# Side-chain replacements in a minibinder against UPF0235 protein FP803_01050

The target was the UPF0235 protein FP803_01050, or possibly one domain of it. The site combined one face of a helix, a neighboring strand and the loop following that strand.

Target sequence: MQSHLAGLQLIDKIKQDVIKVILKPNSSKSRIVKFNSEREAYIIDIKAPAQDNKANIEIVKFLSRALKKDVKIIKGFKSREKLIKISPKE

Starting minibinder, 92 residues: NENLTEEDLIDIKMNQLFNRLMKPYMASEAKGKKYSDRAYRKMMKFFLDFMEKNGLPEGIDEAFDAALPAFWEEIEKDYEKEQKAKKKGGNQ

The two are predicted to dock like this:
């Protein structure tokens, strides 16, 4: 079952305060696709065009809402591969 | 750190400045403000124009921090005008 259920289950398992993500832009919706063990990264579809600045805002909004936490990009601003810091909401 | 390339330093600074820009936006939306797409586009234009014009000179943090209040004041004025237009025109 390679469904949205797998992505939802991954959200519940994210307990780290820093994660690596690899973005796939130009998707019809934003979702966590899978964890890639070789890259040690979450593969994430992003509902935004390939232009990286729009994808950066979308990933922050998407992950903040999905995790119910504050989210910051700390590395890879212009890259599809990013480090994301996750912290409790104030 | 010791072996950071120029590209690494630029990346670090871009993320730091982006996060500073995003903080008031996310905080306001969490409190129920719904900024328009126009505000979103202005945020990205401000950030990109600022980074393109300034590069990574000494004092970029101070210059960015000095520019942020005027930017957000403009966004808040736009928001107020949009809210008044909604009351007056019964619009979208």
């Amino acid at each position: 079952m390679q469904s949205h259920l797998a992505g939802l289950q991954l959200i519940d398992k994210i307990k780290q305060d820093v994660i690596k993500v690899i973005l796939k832009p130009n998707s019809s919706k934003s979702r966590i696709v899978k964890f890639n063990s070789e890259r040690e990264a979450y593969i994430i579809d992003i509902k935004a065009p390939a232009q990286d600045n729009k994808a950066n805002i979308e990933i922050v909004k998407f992950l903040s809402r999905a995790l119910k936490k504050d989210v910051k990009i700390i590395k890879g601003f212009k890259s599809r591969e990013k480090l994301i810091k996750i912290s409790p909401k104030e | 750190n010791e072996n950071l390339t120029e590209e690494d330093l630029i990346d670090i600074k871009m993320n730091q400045l982006f996060n500073r820009l995003m903080k008031p936006y996310m905080a306001s939306e969490a409190k129920g403000k719904k900024y328009s797409d126009r505000a979103y586009r202005k945020m990205m234009k401000f950030f990109l124009d600022f980074m393109e014009k300034n590069g990574l000179p000494e004092g970029i943090d101070e210059a960015f921090d000095a520019a942020l209040p005027a930017f957000w004041e403009e966004i808040e004025k736009d928001y107020e005008k949009e809210q008044k237009a909604k009351k007056k025109g019964g619009n979208q």

All structures and outcomes described here came from computational predictions, and none was measured in an experiment.

The target's helix presented N53, K54, N56, I57, V60, K61 and R65, its strand included K72 through K75, and its loop held G76, F77 and K78. Binder helix 1 ran across all of these elements, while helix 2 met target N53, I57 and F77. Each variant was compared with the parent sequence, meaning the best design up to that point. All replacements were in the binder.

## Helix 1 and its partners along the site

D11F in helix 1, combined with F47L in helix 2, was strongly disfavored by the calculation. Binder D11 had rested against target K75 and G76 and hydrogen-bonded to the backbone of G76 and F77, while binder F47 had touched target F77. The variant could not be placed reliably. Phenylalanine cannot make those hydrogen bonds, a plausible cause, although the effects of the two replacements were not separated.

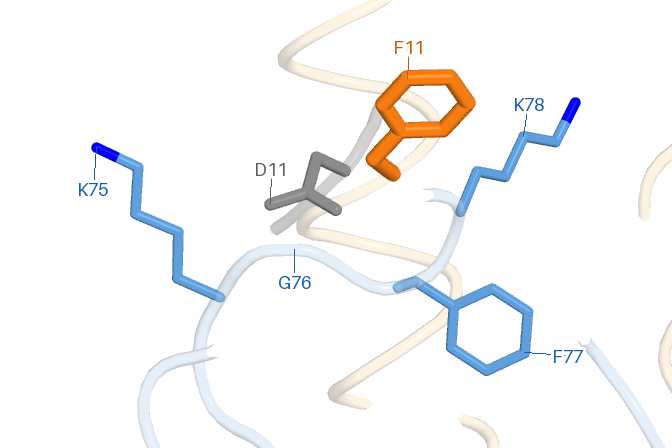
D11F overlaid on the parent's pose, with the old side chain gray, the new one orange and target K75, G76, F77 and K78 blue. In every panel, a dashed line is a polar contact in that particular model; the discussion ignores those that don't recur across predictions.

The calculation disfavored N15V. In helix 1, N15 had lain against target I73, I74 and F77, where the strand meets the loop, and valine left the binding mode uncertain. A nonpolar side chain that branches close to the backbone may have fitted this junction poorly.

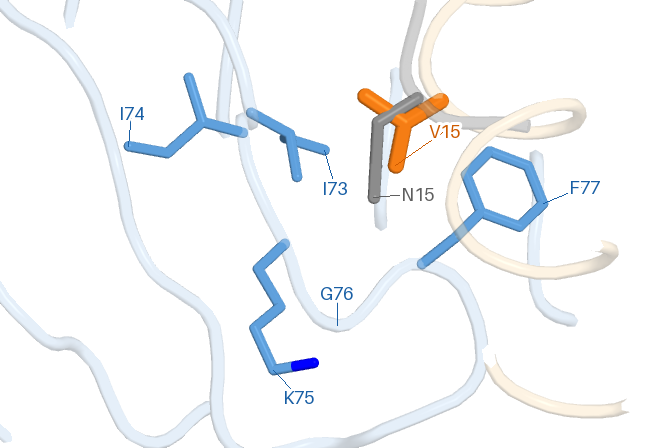
N15V beside target I73, I74, K75, G76 and F77.

M22R, farther along helix 1, was disfavored. Methionine had leaned on target I57, and no dependable complex emerged with arginine. A positive charge probably suited neither that hydrophobic surface nor the lysine and arginine residues of the target helix.

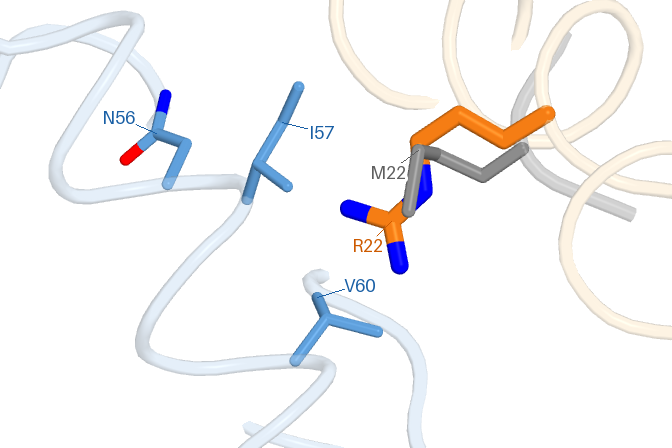
M22R overlaid on the parent's pose, near target N56, I57 and V60.

E29Q came out disfavored. Binder E29 had formed a salt bridge with target R65, whereas the variant had no settled position on the target. Glutamine keeps roughly the shape of glutamate without its charge, suggesting that the charge mattered here.

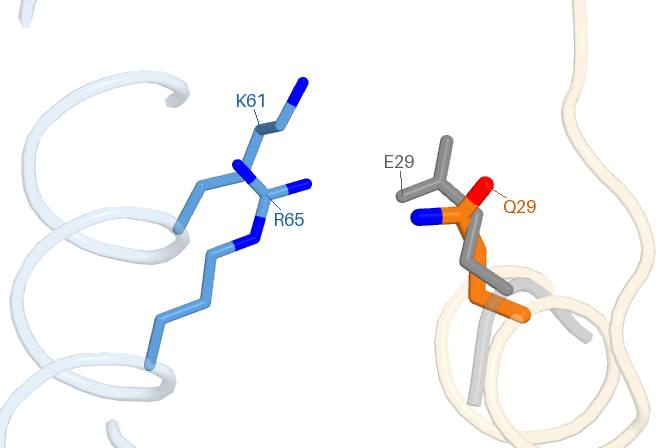
E29Q overlaid on the parent's pose, with target K61 and R65.

With D11E, the design was disfavored. The aspartate's hydrogen bonds to the backbone of target G76 and F77 gave way to an uncertain arrangement. Since glutamate retains the charge but adds a methylene group, the loop seemed to need a carboxylate at a particular distance.

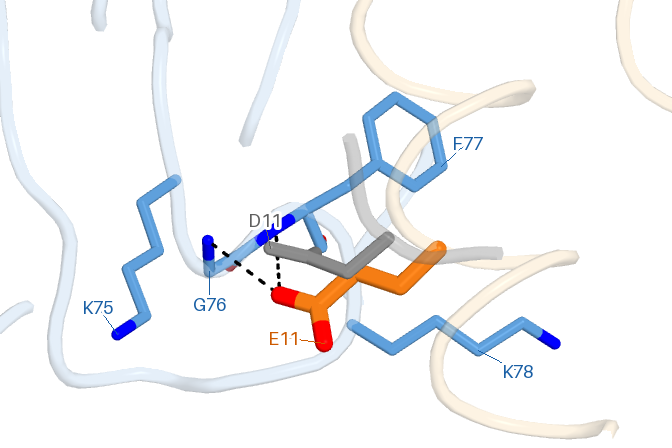
D11E next to target K75, G76, F77 and K78.

Pairing N19Y with E29Y was heavily disfavored. Binder N19 had touched target K72 and hydrogen-bonded to the backbone of I73, while binder E29 had paired with target R65. Neither tyrosine could be assigned trustworthy contacts. Bulky rings probably disrupted these polar interactions, though the share due to N19Y remained unknown. The starting design was still the parent sequence.

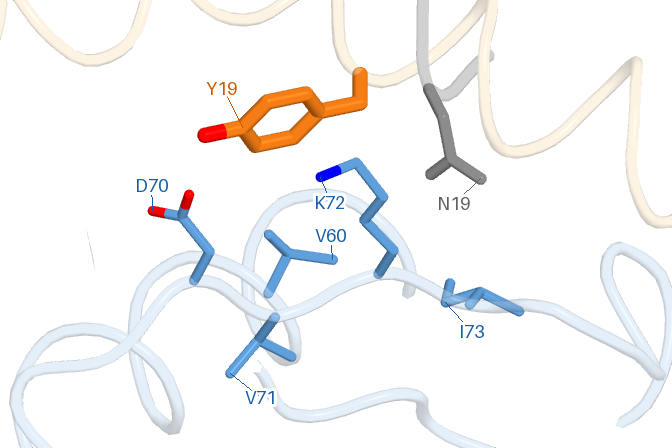
N19Y with target V60, D70, V71, K72 and I73.

## Helix 2 and the surroundings of target F77

M14L in helix 1, together with R41D in helix 2, was favored by the calculation. Binder M14 had contacted target F77 and K78, and leucine kept only F77. Binder R41 had lacked a steady partner, whereas D41 formed a salt bridge with target K54. Elsewhere, binder F18 gained contact with target I73, and binder M22 and M26 both reached target V60.

Reversing a positive charge beside a lysine made chemical sense, but neither replacement was tried alone, so neither could take the credit. Both were carried into the new parent sequence.

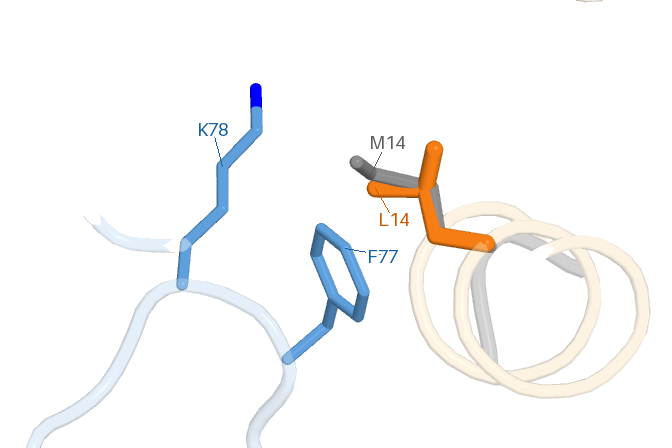
M14L alongside target F77 and K78.

The calculation strongly favored F47V, which joined the parent sequence. Valine touched target F77 from helix 2, as phenylalanine had, and the differences appeared on helix 1. Binder F18 reached target V60, binder Y25 met target I57, and binder E29 gained a salt bridge with target K61, while binder M26 lost target V60.

A smaller side chain may have allowed helix 1 to settle more closely against the target. The earlier F47L had also reduced the size, but any benefit there could have been hidden by D11F.

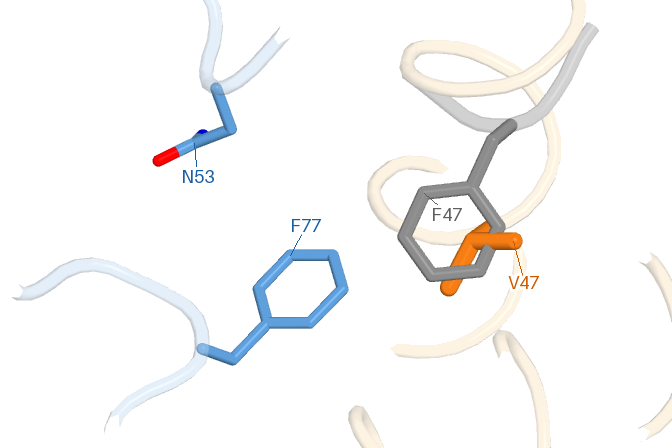
F47V with target N53 and F77.

## The middle of helix 1 and its loop-facing end

F18N with N19W was disfavored relative to the updated parent sequence. Binder F18 had spanned target N56, I57, V60, I73 and F77, linking helix, strand and loop. Asparagine retained only F77 and added a hydrogen bond to target N53. Binder W19 still touched target K72 but lacked the hydrogen bond to the I73 backbone.

Binder D8 and I12 picked up target K75, and binder N15 bonded to the backbone of target I74. However, binder D41 lost its salt bridge, and binder Y40 lost a hydrogen bond to target K61. The gains along the strand apparently did not make up for the losses.

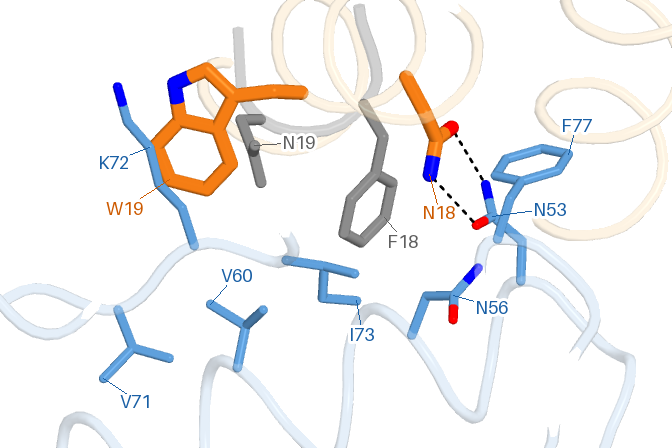
F18N and N19W among target N53, N56, V60, K72, I73 and F77.

The M22V variant was disfavored. Methionine had covered target I57 and V60, but valine reached only I57. Binder F18 also lost target V60 and I73, although binder N15 gained target K75. Valine was probably too short to support the packing across this patch.

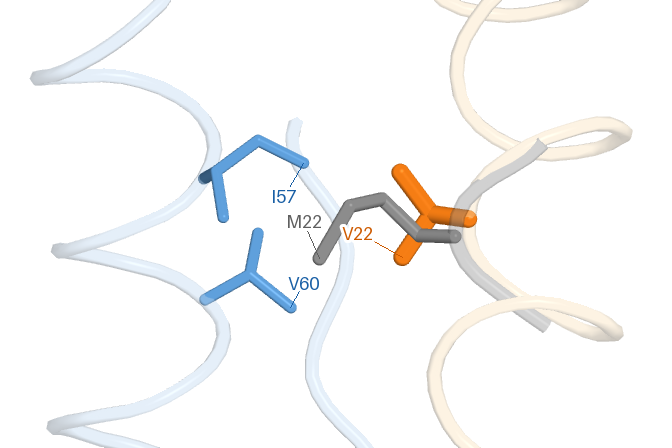
M22V facing target I57 and V60.

Introducing L14E and F18E together was strongly disfavored. Both original side chains had touched target F77, with binder F18 also covering the hydrophobic center of the site, and the variant yielded no credible placement. Burying carboxylates against nonpolar residues would be expected to weaken binding, though the cost could not be divided between the replacements.

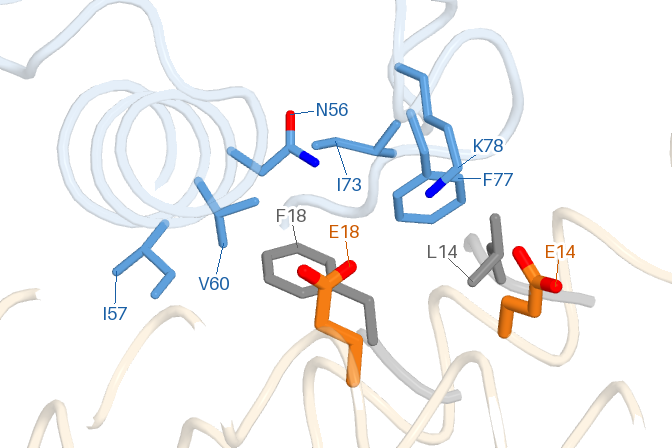
L14E and F18E with target N56, I57, V60, I73, F77 and K78.

F18L on its own was sharply disfavored. The ring's broad contact with the target's helix, strand and loop was replaced by a poorly defined complex. Leucine is also hydrophobic, so the position appeared to need the size or flat shape of phenylalanine as well.

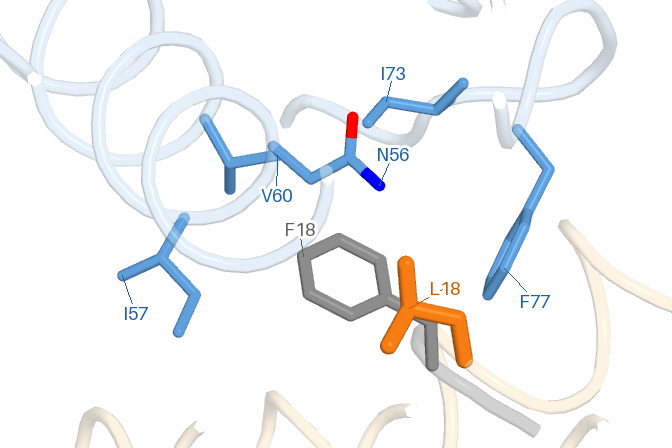
F18L amid target N56, I57, V60, I73 and F77.

The calculation disfavored D11R by a wide margin. Aspartate had hydrogen-bonded to the backbone of target G76 and F77, and with arginine the binder's position was unresolved. An arginine side chain cannot accept hydrogen bonds from backbone amides, and its charge may also have been repelled by target K75 and K78.

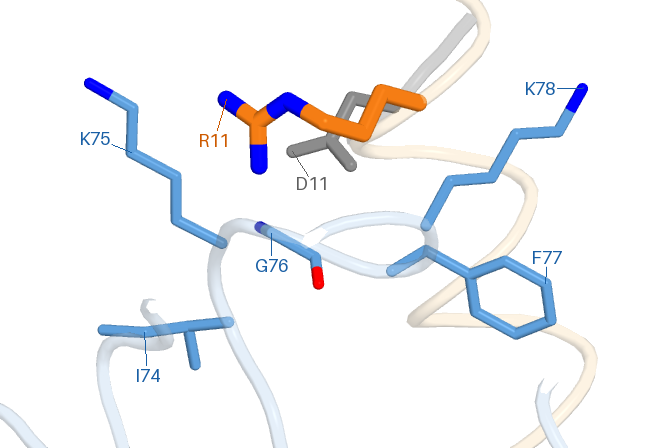
D11R overlaid on the parent's pose, beside target I74, K75, G76, F77 and K78.

M22I proved disfavored. Isoleucine kept methionine's contact with target V60 but gave up I57. Binder M26 gained target V60, while binder F18 again lost target V60 and I73. Taken with M22V and M22R, this suggested a need for a side chain that was long, unbranched and nonpolar.

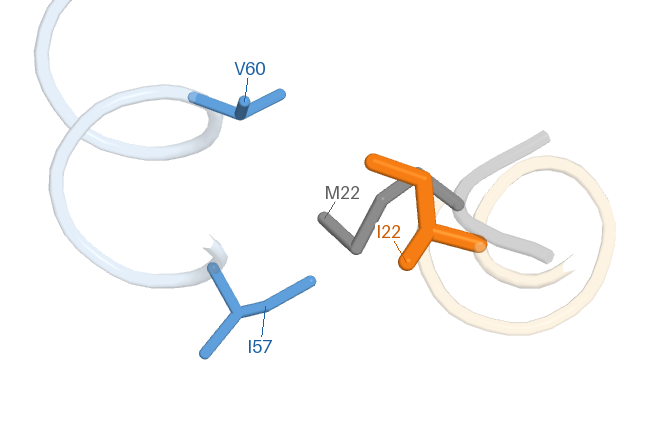
M22I next to target I57 and V60.

F18S was heavily disfavored by the calculation. Serine retained target F77 but none of the ring's other partners. Binder Y40 also exchanged its hydrogen bond to target K61 for bonds to the backbone of N53 and I57. The small polar side chain probably left the center of the interface unfilled. The contacts did not establish why the variant containing F18N had suffered less than the others at this position.

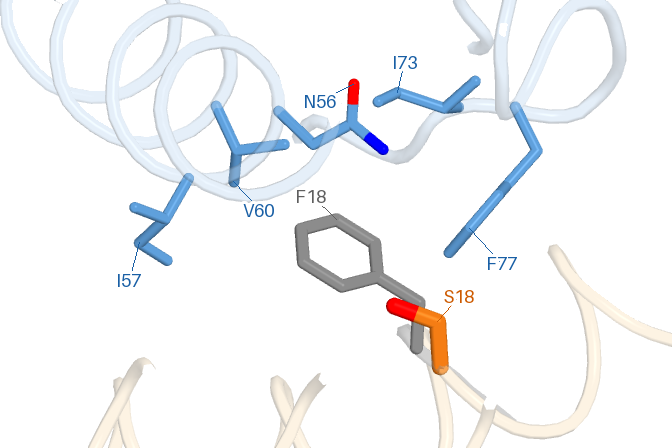
F18S with target N56, I57, V60, I73 and F77.

## The edge near target K61

Y25F, in helix 1, was favored and was carried forward. Tyrosine had touched target I57 and K61 and hydrogen-bonded to K61, whereas phenylalanine made no persistent contact with the target. Binder Y40 switched from hydrogen bonding with target K61 to lying against it, and no longer touched target K54. Binder E29 lost its salt bridge to target K61.

Removing the hydroxyl may have freed that lysine to adopt another position, but the contacts alone did not explain the improvement.

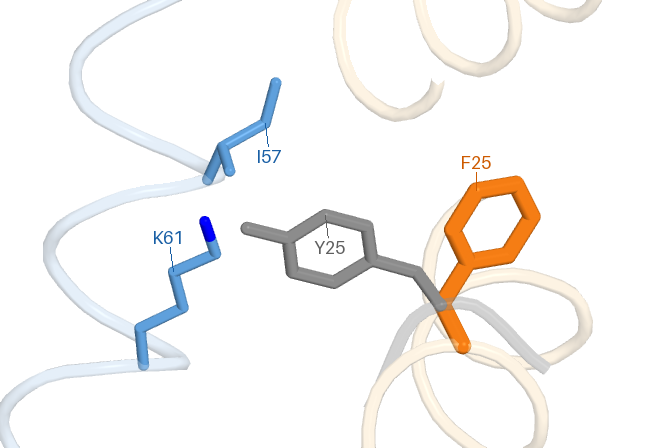
Y25F near target I57 and K61.

## The whole interface

The best design overall carried M14L, Y25F, R41D and F47V. The calculation strongly favored it over the starting design, and its interface was predicted with confidence.

Final sequence: NENLTEEDLIDIKLNQLFNRLMKPFMASEAKGKKYSDRAYDKMMKFVLDFMEKNGLPEGIDEAFDAALPAFWEEIEKDYEKEQKAKKKGGNQ

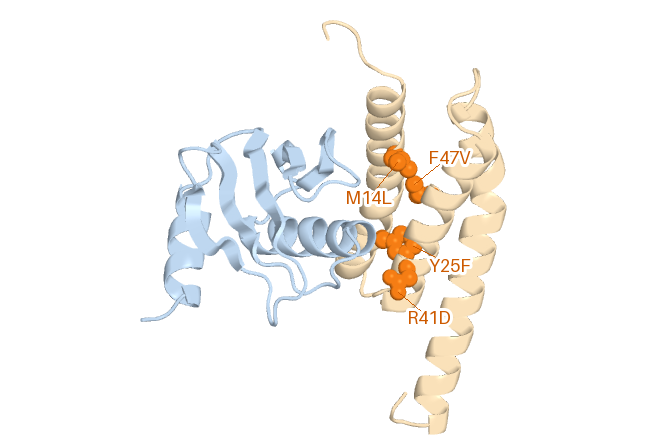
The whole final complex, with the target pale blue, the binder pale orange and the side chains that differ from the start as orange spheres.

The predictions favored a hydrophobic center built on an aromatic ring at binder position 18, bridging target I57, V60, I73 and F77, and a flexible methionine at 22, covering I57 and V60. Nonpolar binder residues L14, M44 and L48 surrounded target F77. At position 47, compact valine was preferred to phenylalanine, and at 25, phenylalanine to tyrosine, although neither was a steady contact in the final complex.

Around that center, the favored designs kept short polar side chains: binder D11 for the loop backbone, N15 at the junction of strand and loop, and N19 for the strand backbone. Complementary charges lined the rim, with binder E29, D37 and D41 meeting target R65, K61 and K54, respectively, and binder K23 meeting target E90. Of these rim positions, only 29 was tested alone.

The predictions argued against lengthening D11 or reversing its charge, placing valine at 15, shrinking F18, putting a β-branched or positively charged residue at 22, and neutralizing E29.